A phenylalanine sits in a loop of the regulatory protein RecX from Bacteroidota, within a site that mixes small hydrophobic side chains with charged ones. That site was the target for a helical minibinder of 81 residues.

Target sequence: MAGKKIYTIKEGKAKAAKYCALQERSQQQVRDKLYEWGLFGDEVEEVISYLITENFLNEERFAVAYASGHFRMKKWGKIKIKQGLEQKKISSYCIKKGLETIDSSEYFDTLEQLLSKKFSVLKDANLYVRKQKAVKYLLQKGFEADKVWEAMDELSLE

Starting binder: SLKRDLPEAKSALVQMERLVKAMKLLGGSEENKNMVRRLEKAISLVREALANPDDAPMVASALQVGQKTLREVFGELIAQD

Predicted complex (target, then binder):
């Protein structure tokens, strides 16, 4: 075990508060840091409880920041964003709240732009195959199949 | 524009207030006290601007000060680690 310096609970609270103030964090991210700083068991849960009570740590705020950031910066669809939040053990309620903050018009416009761009760089002569490949790309980024096909139909690509 | 600057100013205010709270927990090195003083001055300016939300130049100026202060303090805090 590569234990480093051991911090008191008070020091852990201060370090974790700074960690949360610099960026929204999940509870698991904070737990991992507290373990790295040498806190254990009930010490970790005490610090987590403190951070929640003092509003340094908030699961809903994390879900909102995660959803907005991954959509805006990585162009992920909601399915992939949801999967990422589930892997971070975010509740279904907070995941729903985070996903709801993505503007529906902006979401569809981004999906449409990505689909059109992907279609334009594909070289397949067969139109059906080319459309299927473009759709698959968007599904892999986590966009909903019904919305992807809706955008494909609206673009009328030939 | 004021439509973009108002939400950003409110967000910057929340970030600065949380950061001051965290830094007071870390304790009182002179470096940390200096950062807190700068944040508190920026907080005061942003609060005053938000109390007069129709004054677009005041809101924009306060937002610029708040964002600059945050960038400076974030950089200094990251460098401590």
């Amino acid at each position: 075990m590569a234990g480093k310096k051991i911090y008191t609970i008070k020091e852990g609270k201060a370090k974790a508060a700074k960690y949360c103030a610099l960026q929204e964090r999940s509870q698991q991210q904070v737990r991992d840091k507290l373990y790295e700083w040498g806190l254990f068991g009930d010490e970790v849960e005490e610090v987590i409880s403190y951070l929640i009570t003092e509003n340094f740590l908030n699961e809903e705020r994390f879900a909102v920041a995660y959803a907005s950031g991954h959509f805006r910066m990585k162009k992920w669809g909601k399915i992939k964003i949801k999967q990422g939040l589930e892997q971070k053990k975010i509740s279904s309620y907070c995941i729903k709240k985070g996903l709801e903050t993505i503007d529906s018009s902006e979401y569809f416009d981004t999906l449409e732009q990505l689909l059109s761009k992907k279609f334009s760089v594909l070289k397949d002569a067969n139109l059906y195959v080319r459309k299927q490949k473009a759709v698959k790309y968007l599904l892999q980024k986590g966009f909903e199949a019904d919305k992807v096909w809706e955008a494909m139909d609206e673009l009328s690509l030939e | 524009s004021l439509k973009r600057d108002l939400p950003e100013a409110k967000s910057a205010l929340v970030q600065m207030e949380r950061l001051v709270k965290a830094m007071k927990l870390l304790g009182g090195s002179e470096e940390n006290k200096n950062m807190v003083r700068r944040l508190e001055k920026a907080i005061s300016l942003v609060r005053e601007a938000l109390a007069n939300p129709d004054d677009a130049p005041m809101v924009a100026s306060a937002l610029q000060v708040g964002q600059k202060t945050l960038r400076e303090v974030f950089g200094e805090l990251i460098a401590q680690d």

Every structure and binding effect described here was computed, and none was measured.

At the start, the binder's first helix lay against that phenylalanine, F56, and the target's A14, A17 and Y50, while its third helix met the target's K18 and L22. Each variant was built on the best design so far, called the working design, and substitutions always refer to the binder.

The first variant, P7F/R18M, was predicted to bind far better. In helix 1, R18 had paired with the target's E24 but also sat near its positively charged R61. Methionine kept the contact with target F56 and added A21 and R61, plausibly replacing repulsion with packing. Where proline had made no lasting contact, F7 reached the target's V64, S68 and T101. Both substitutions entered the working design.

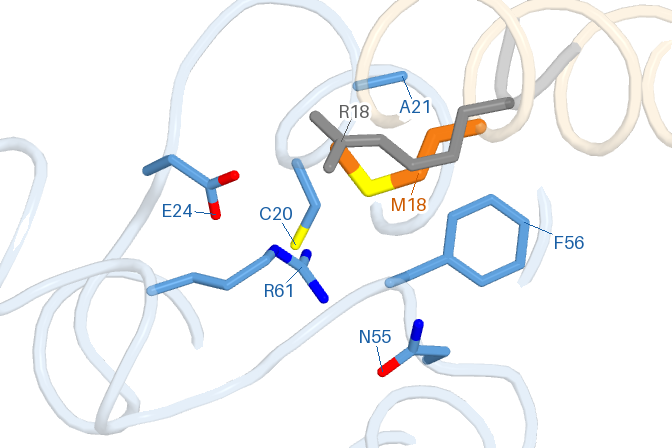
R18M, with the old side chain in gray, the new one in orange, and target residues including A21, E24, F56 and R61 in blue. Throughout, dashed lines are the polar contacts of just the one model drawn; the text goes by what most predictions agree on, which may be fewer bonds.

Q15H/M18R was predicted to be strongly deleterious. The binder's Q15, in helix 1, had hydrogen-bonded to the backbone of target A21 and L22, and histidine held only A21. Arginine regained its salt bridge to the target's E24, along with its proximity to R61. Either substitution could have contributed to the loss.

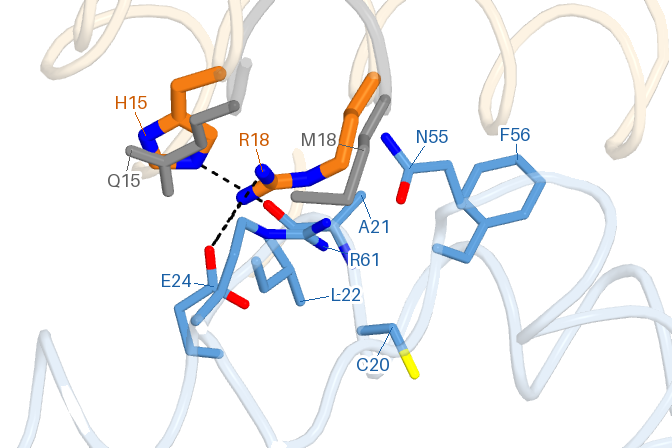
M18R and Q15H beside target A21, L22, E24, F56 and R61.

With V14M/D81Y, predicted binding was much worse. Methionine in helix 1 rested on the target's R61 as valine had, and the binder's terminal residue only grazed target K18 in either form. A salt bridge from binder K3 to target D103 disappeared, but the contacts do not readily explain so large a drop.

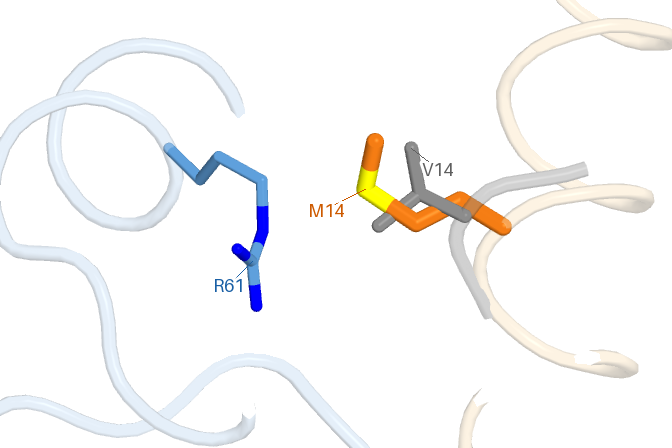
V14M next to the target's R61.

F7Q/L77F was predicted to be neutral and was not kept. Glutamine gave up the ring's packing on target V64, S68 and T101. In helix 3, F77 stayed against the target's K18, bonded to its backbone and also reached L22. A gain on one helix may have offset a loss on the other.

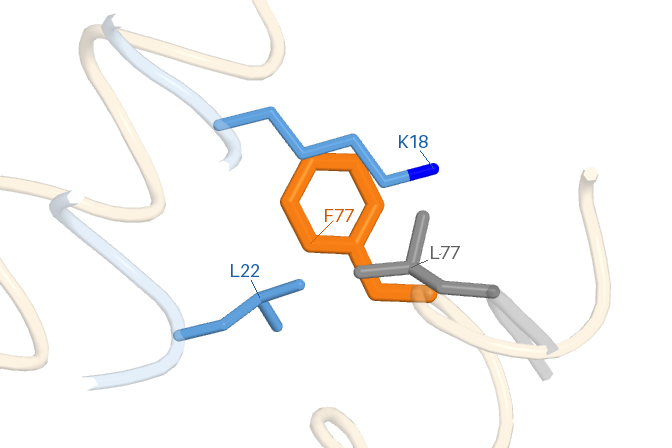
L77F with the target's K18 and L22.

The single substitution E8D was predicted to improve binding. Glutamate at this helix 1 position had no consistent partner, whereas aspartate formed a salt bridge with the target's R72. The two carry the same charge, so the shorter side chain probably placed it better. D8 joined the working design.

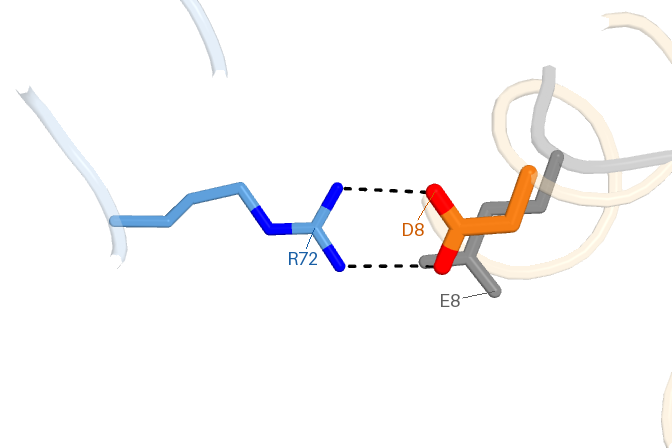
E8D alongside the target's R72.

F7M/Q15I was predicted to be very harmful. Methionine lost the hold that phenylalanine had on target V64 and S68. Isoleucine, whose side chain cannot form hydrogen bonds, merely brushed target A21 where glutamine had engaged the backbone. The variant thus appears to have loosened separate stretches of helix 1 at once.

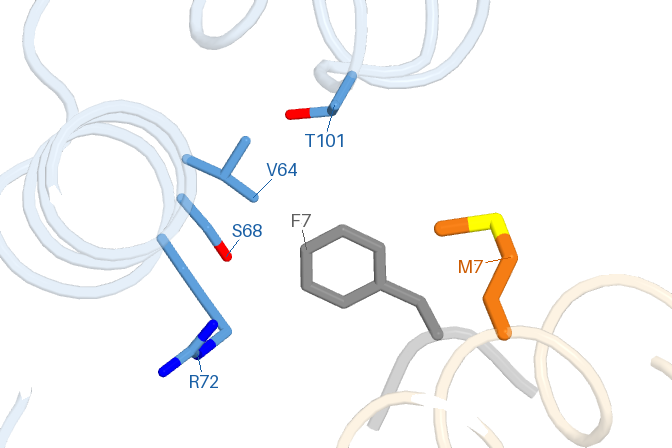
F7M near target V64, S68, R72 and T101.

R4F/L25F was predicted to impair binding severely. Early in helix 1, phenylalanine removed a positive charge near the target's R72 but sacrificed a salt bridge with its E106. Further along, L25 had fitted against target A14, Y50 and F56, and the larger ring exchanged F56 for K13. The missing charge pair, a poorer fit or both could be responsible.

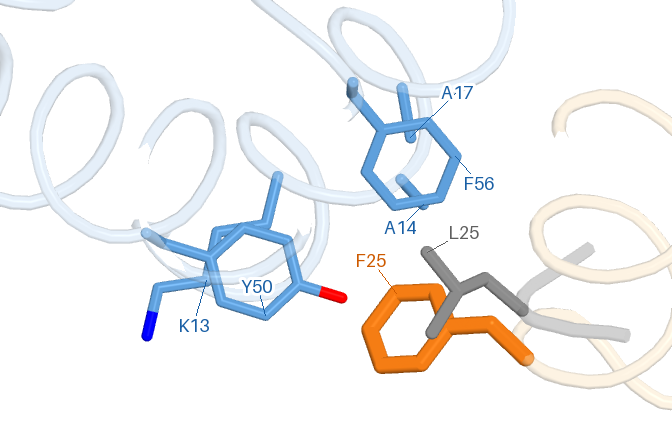
L25F among target K13, A14, A17, Y50 and F56.

On its own, A22T was predicted to bind worse. Alanine in helix 1 had sat against the target's A17. Threonine met target K18 instead, and the binder's L25 came away from target Y50 and F56. This suggests that the surfaces approach too closely here to accommodate a branched side chain.

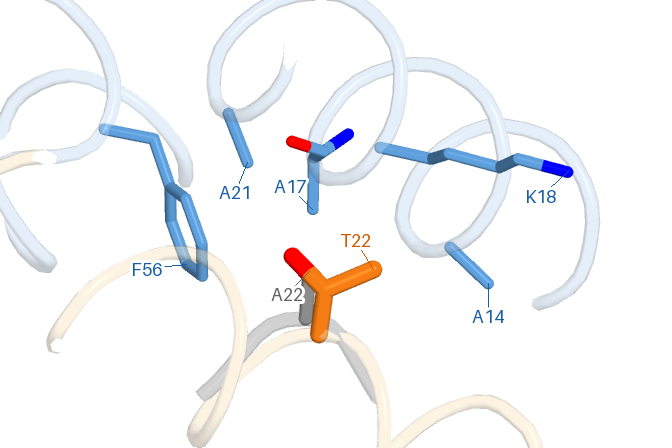
A22T with target residues including A17, K18 and F56.

For Q15L/D81Y, the predicted effect was highly deleterious. Leucine touched the target's A21 but could not reproduce glutamine's backbone hydrogen bonds. At the binder's C terminus, tyrosine traded a salt bridge with target K18 for a hydrogen bond and packing. Every replacement of Q15 had now fared badly, though always in the company of another substitution.

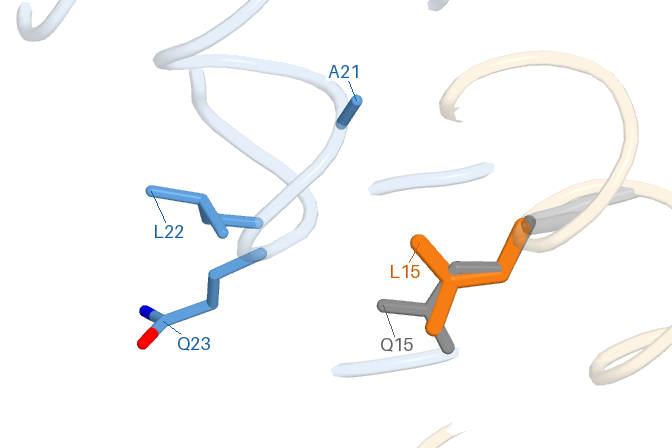
Q15L beside target A21, L22 and Q23.

M18R alone was predicted to be harmful. Arginine looked well connected: it kept methionine's contacts with target A21, F56 and R61, bonded to the backbone of C20 and F56, and paired with E24. Repulsion from the target's R61 and the cost of partly burying a charge may have outweighed those additions. Because it isolates position 18, this variant supports a share of the credit for methionine in the first improvement.

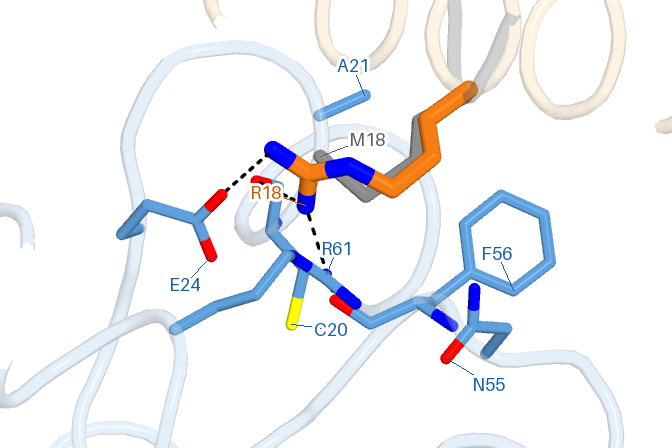
M18R amid target C20, A21, E24, F56 and R61.

Predicted binding was worse with F7W/K21Q. Tryptophan stayed on the target's V64 but touched T101 in place of S68. Glutamine at position 21 in helix 1 still leaned on target F56, yet lost lysine's salt bridge and backbone hydrogen bond to target E54. That loss is a plausible cause, although the bulkier ring may also have mattered.

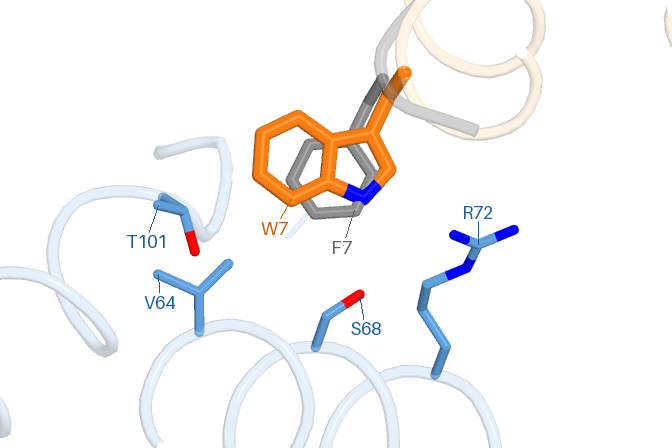
F7W with target V64, S68, R72 and T101.

M23T/F74S was predicted to be beneficial. Position 23 in helix 1 had no persistent contact before or after, and serine in helix 3 largely gave up phenylalanine's packing on target L22. Elsewhere, binder A22 gained contact with target F56, and binder L77 went from resting on target K18 to bonding with its backbone. The substituted residues' own contacts leave the gain unexplained. Both were carried into the working design.

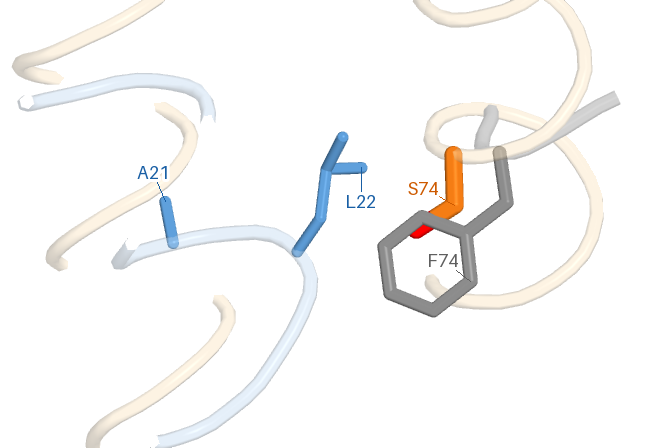
F74S near the target's A21 and L22.

I78T was predicted to be harmless, with no advantage that would change the working design. Isoleucine in helix 3 had only skimmed the target's K18 and L22, and threonine still skimmed L22, so there was probably little to lose.

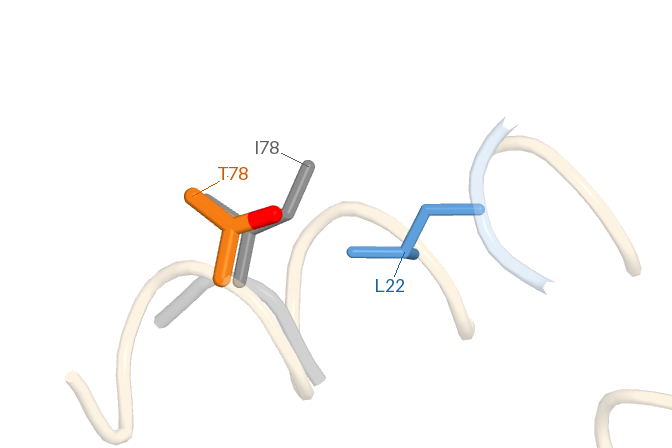
I78T next to the target's L22.

L25R/L77R was predicted to bind far worse. R25 kept contact with the target's Y50 and hydrogen-bonded to it, but left A14 and F56. R77 brought a positive charge close to target K18, which lost its salt bridge to binder D81. Both arginines seem poorly matched, one facing a hydrophobic patch and the other a lysine.

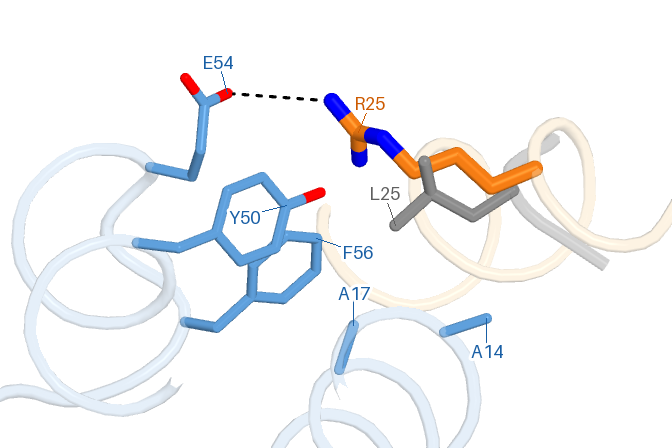
L25R among target A14, A17, Y50, E54 and F56.

The prediction for S1T/L19M was neutral, and the working design stayed as it was. The binder's first residue had no stable partner in either form, while methionine in helix 1 covered the target's A21 as leucine had.

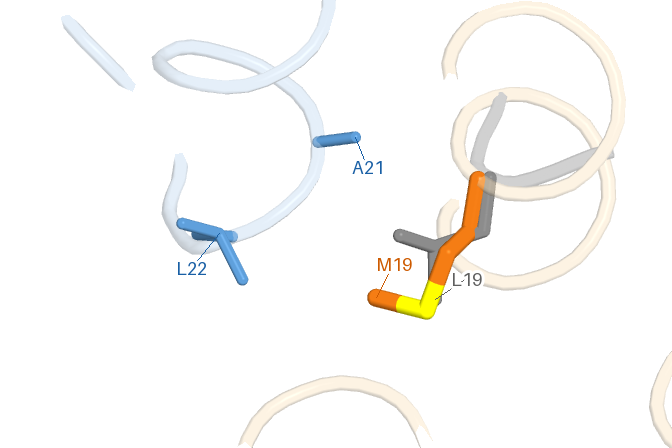
L19M beside the target's A21 and L22.

L26R/I78L was predicted to leave binding about the same and was not adopted. In helix 1, arginine lost leucine's contact with target A14 and approached the positive charge of target K18. Meanwhile, L78 settled against the target's L22 more closely than isoleucine had, which may have compensated.

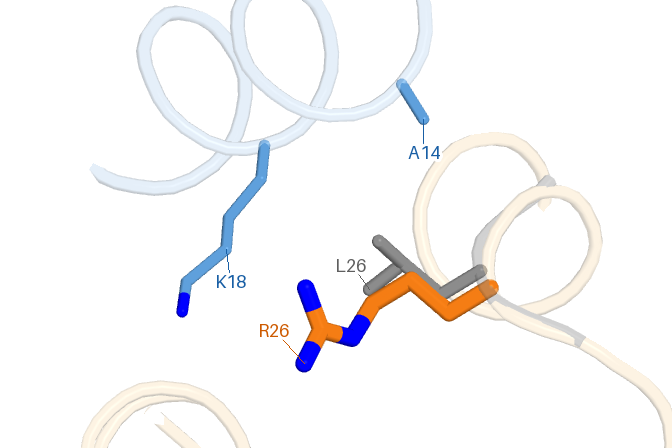
L26R with the target's A14 and K18.

The best design overall carried P7F/E8D/R18M/M23T/F74S. It was predicted to bind far better than the start, with a confidently modelled interface.

Final binder: SLKRDLFDAKSALVQMEMLVKATKLLGGSEENKNMVRRLEKAISLVREALANPDDAPMVASALQVGQKTLREVSGELIAQD

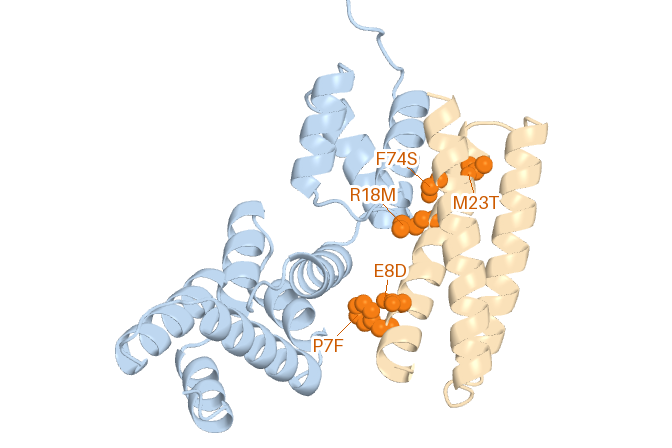
The whole final complex, with the target in pale blue, the binder in pale orange and the side chains that differ from the start as orange spheres.

Against this site on RecX, the predictions favor an interface carried mainly by helix 1. Around the target's F56, they favor uncharged side chains of fitting size: methionine at binder position 18, a small alanine at 22 and leucine at 25. Toward the start of that helix, they favor phenylalanine at 7 against target V64 and S68, and aspartate at 8 opposite target R72. Single substitutions support the choices at 18, 22 and 8, while the others rest on paired changes.

The preferred models also keep binder Q15 bonded to the backbone of target A21 and L22. Charge pairs complete them, with binder K3, R4 and K21 facing target D103, E106 and E54, and binder D81 facing target K18. Helix 3 appears more tolerant, accepting serine at 74 and several side chains at 78. The predictions argue against arginine at 18 and a branched residue at 22. More tentatively, they disfavor an aromatic or positive residue at 25, a positive charge at 77, and giving up the glutamine at 15.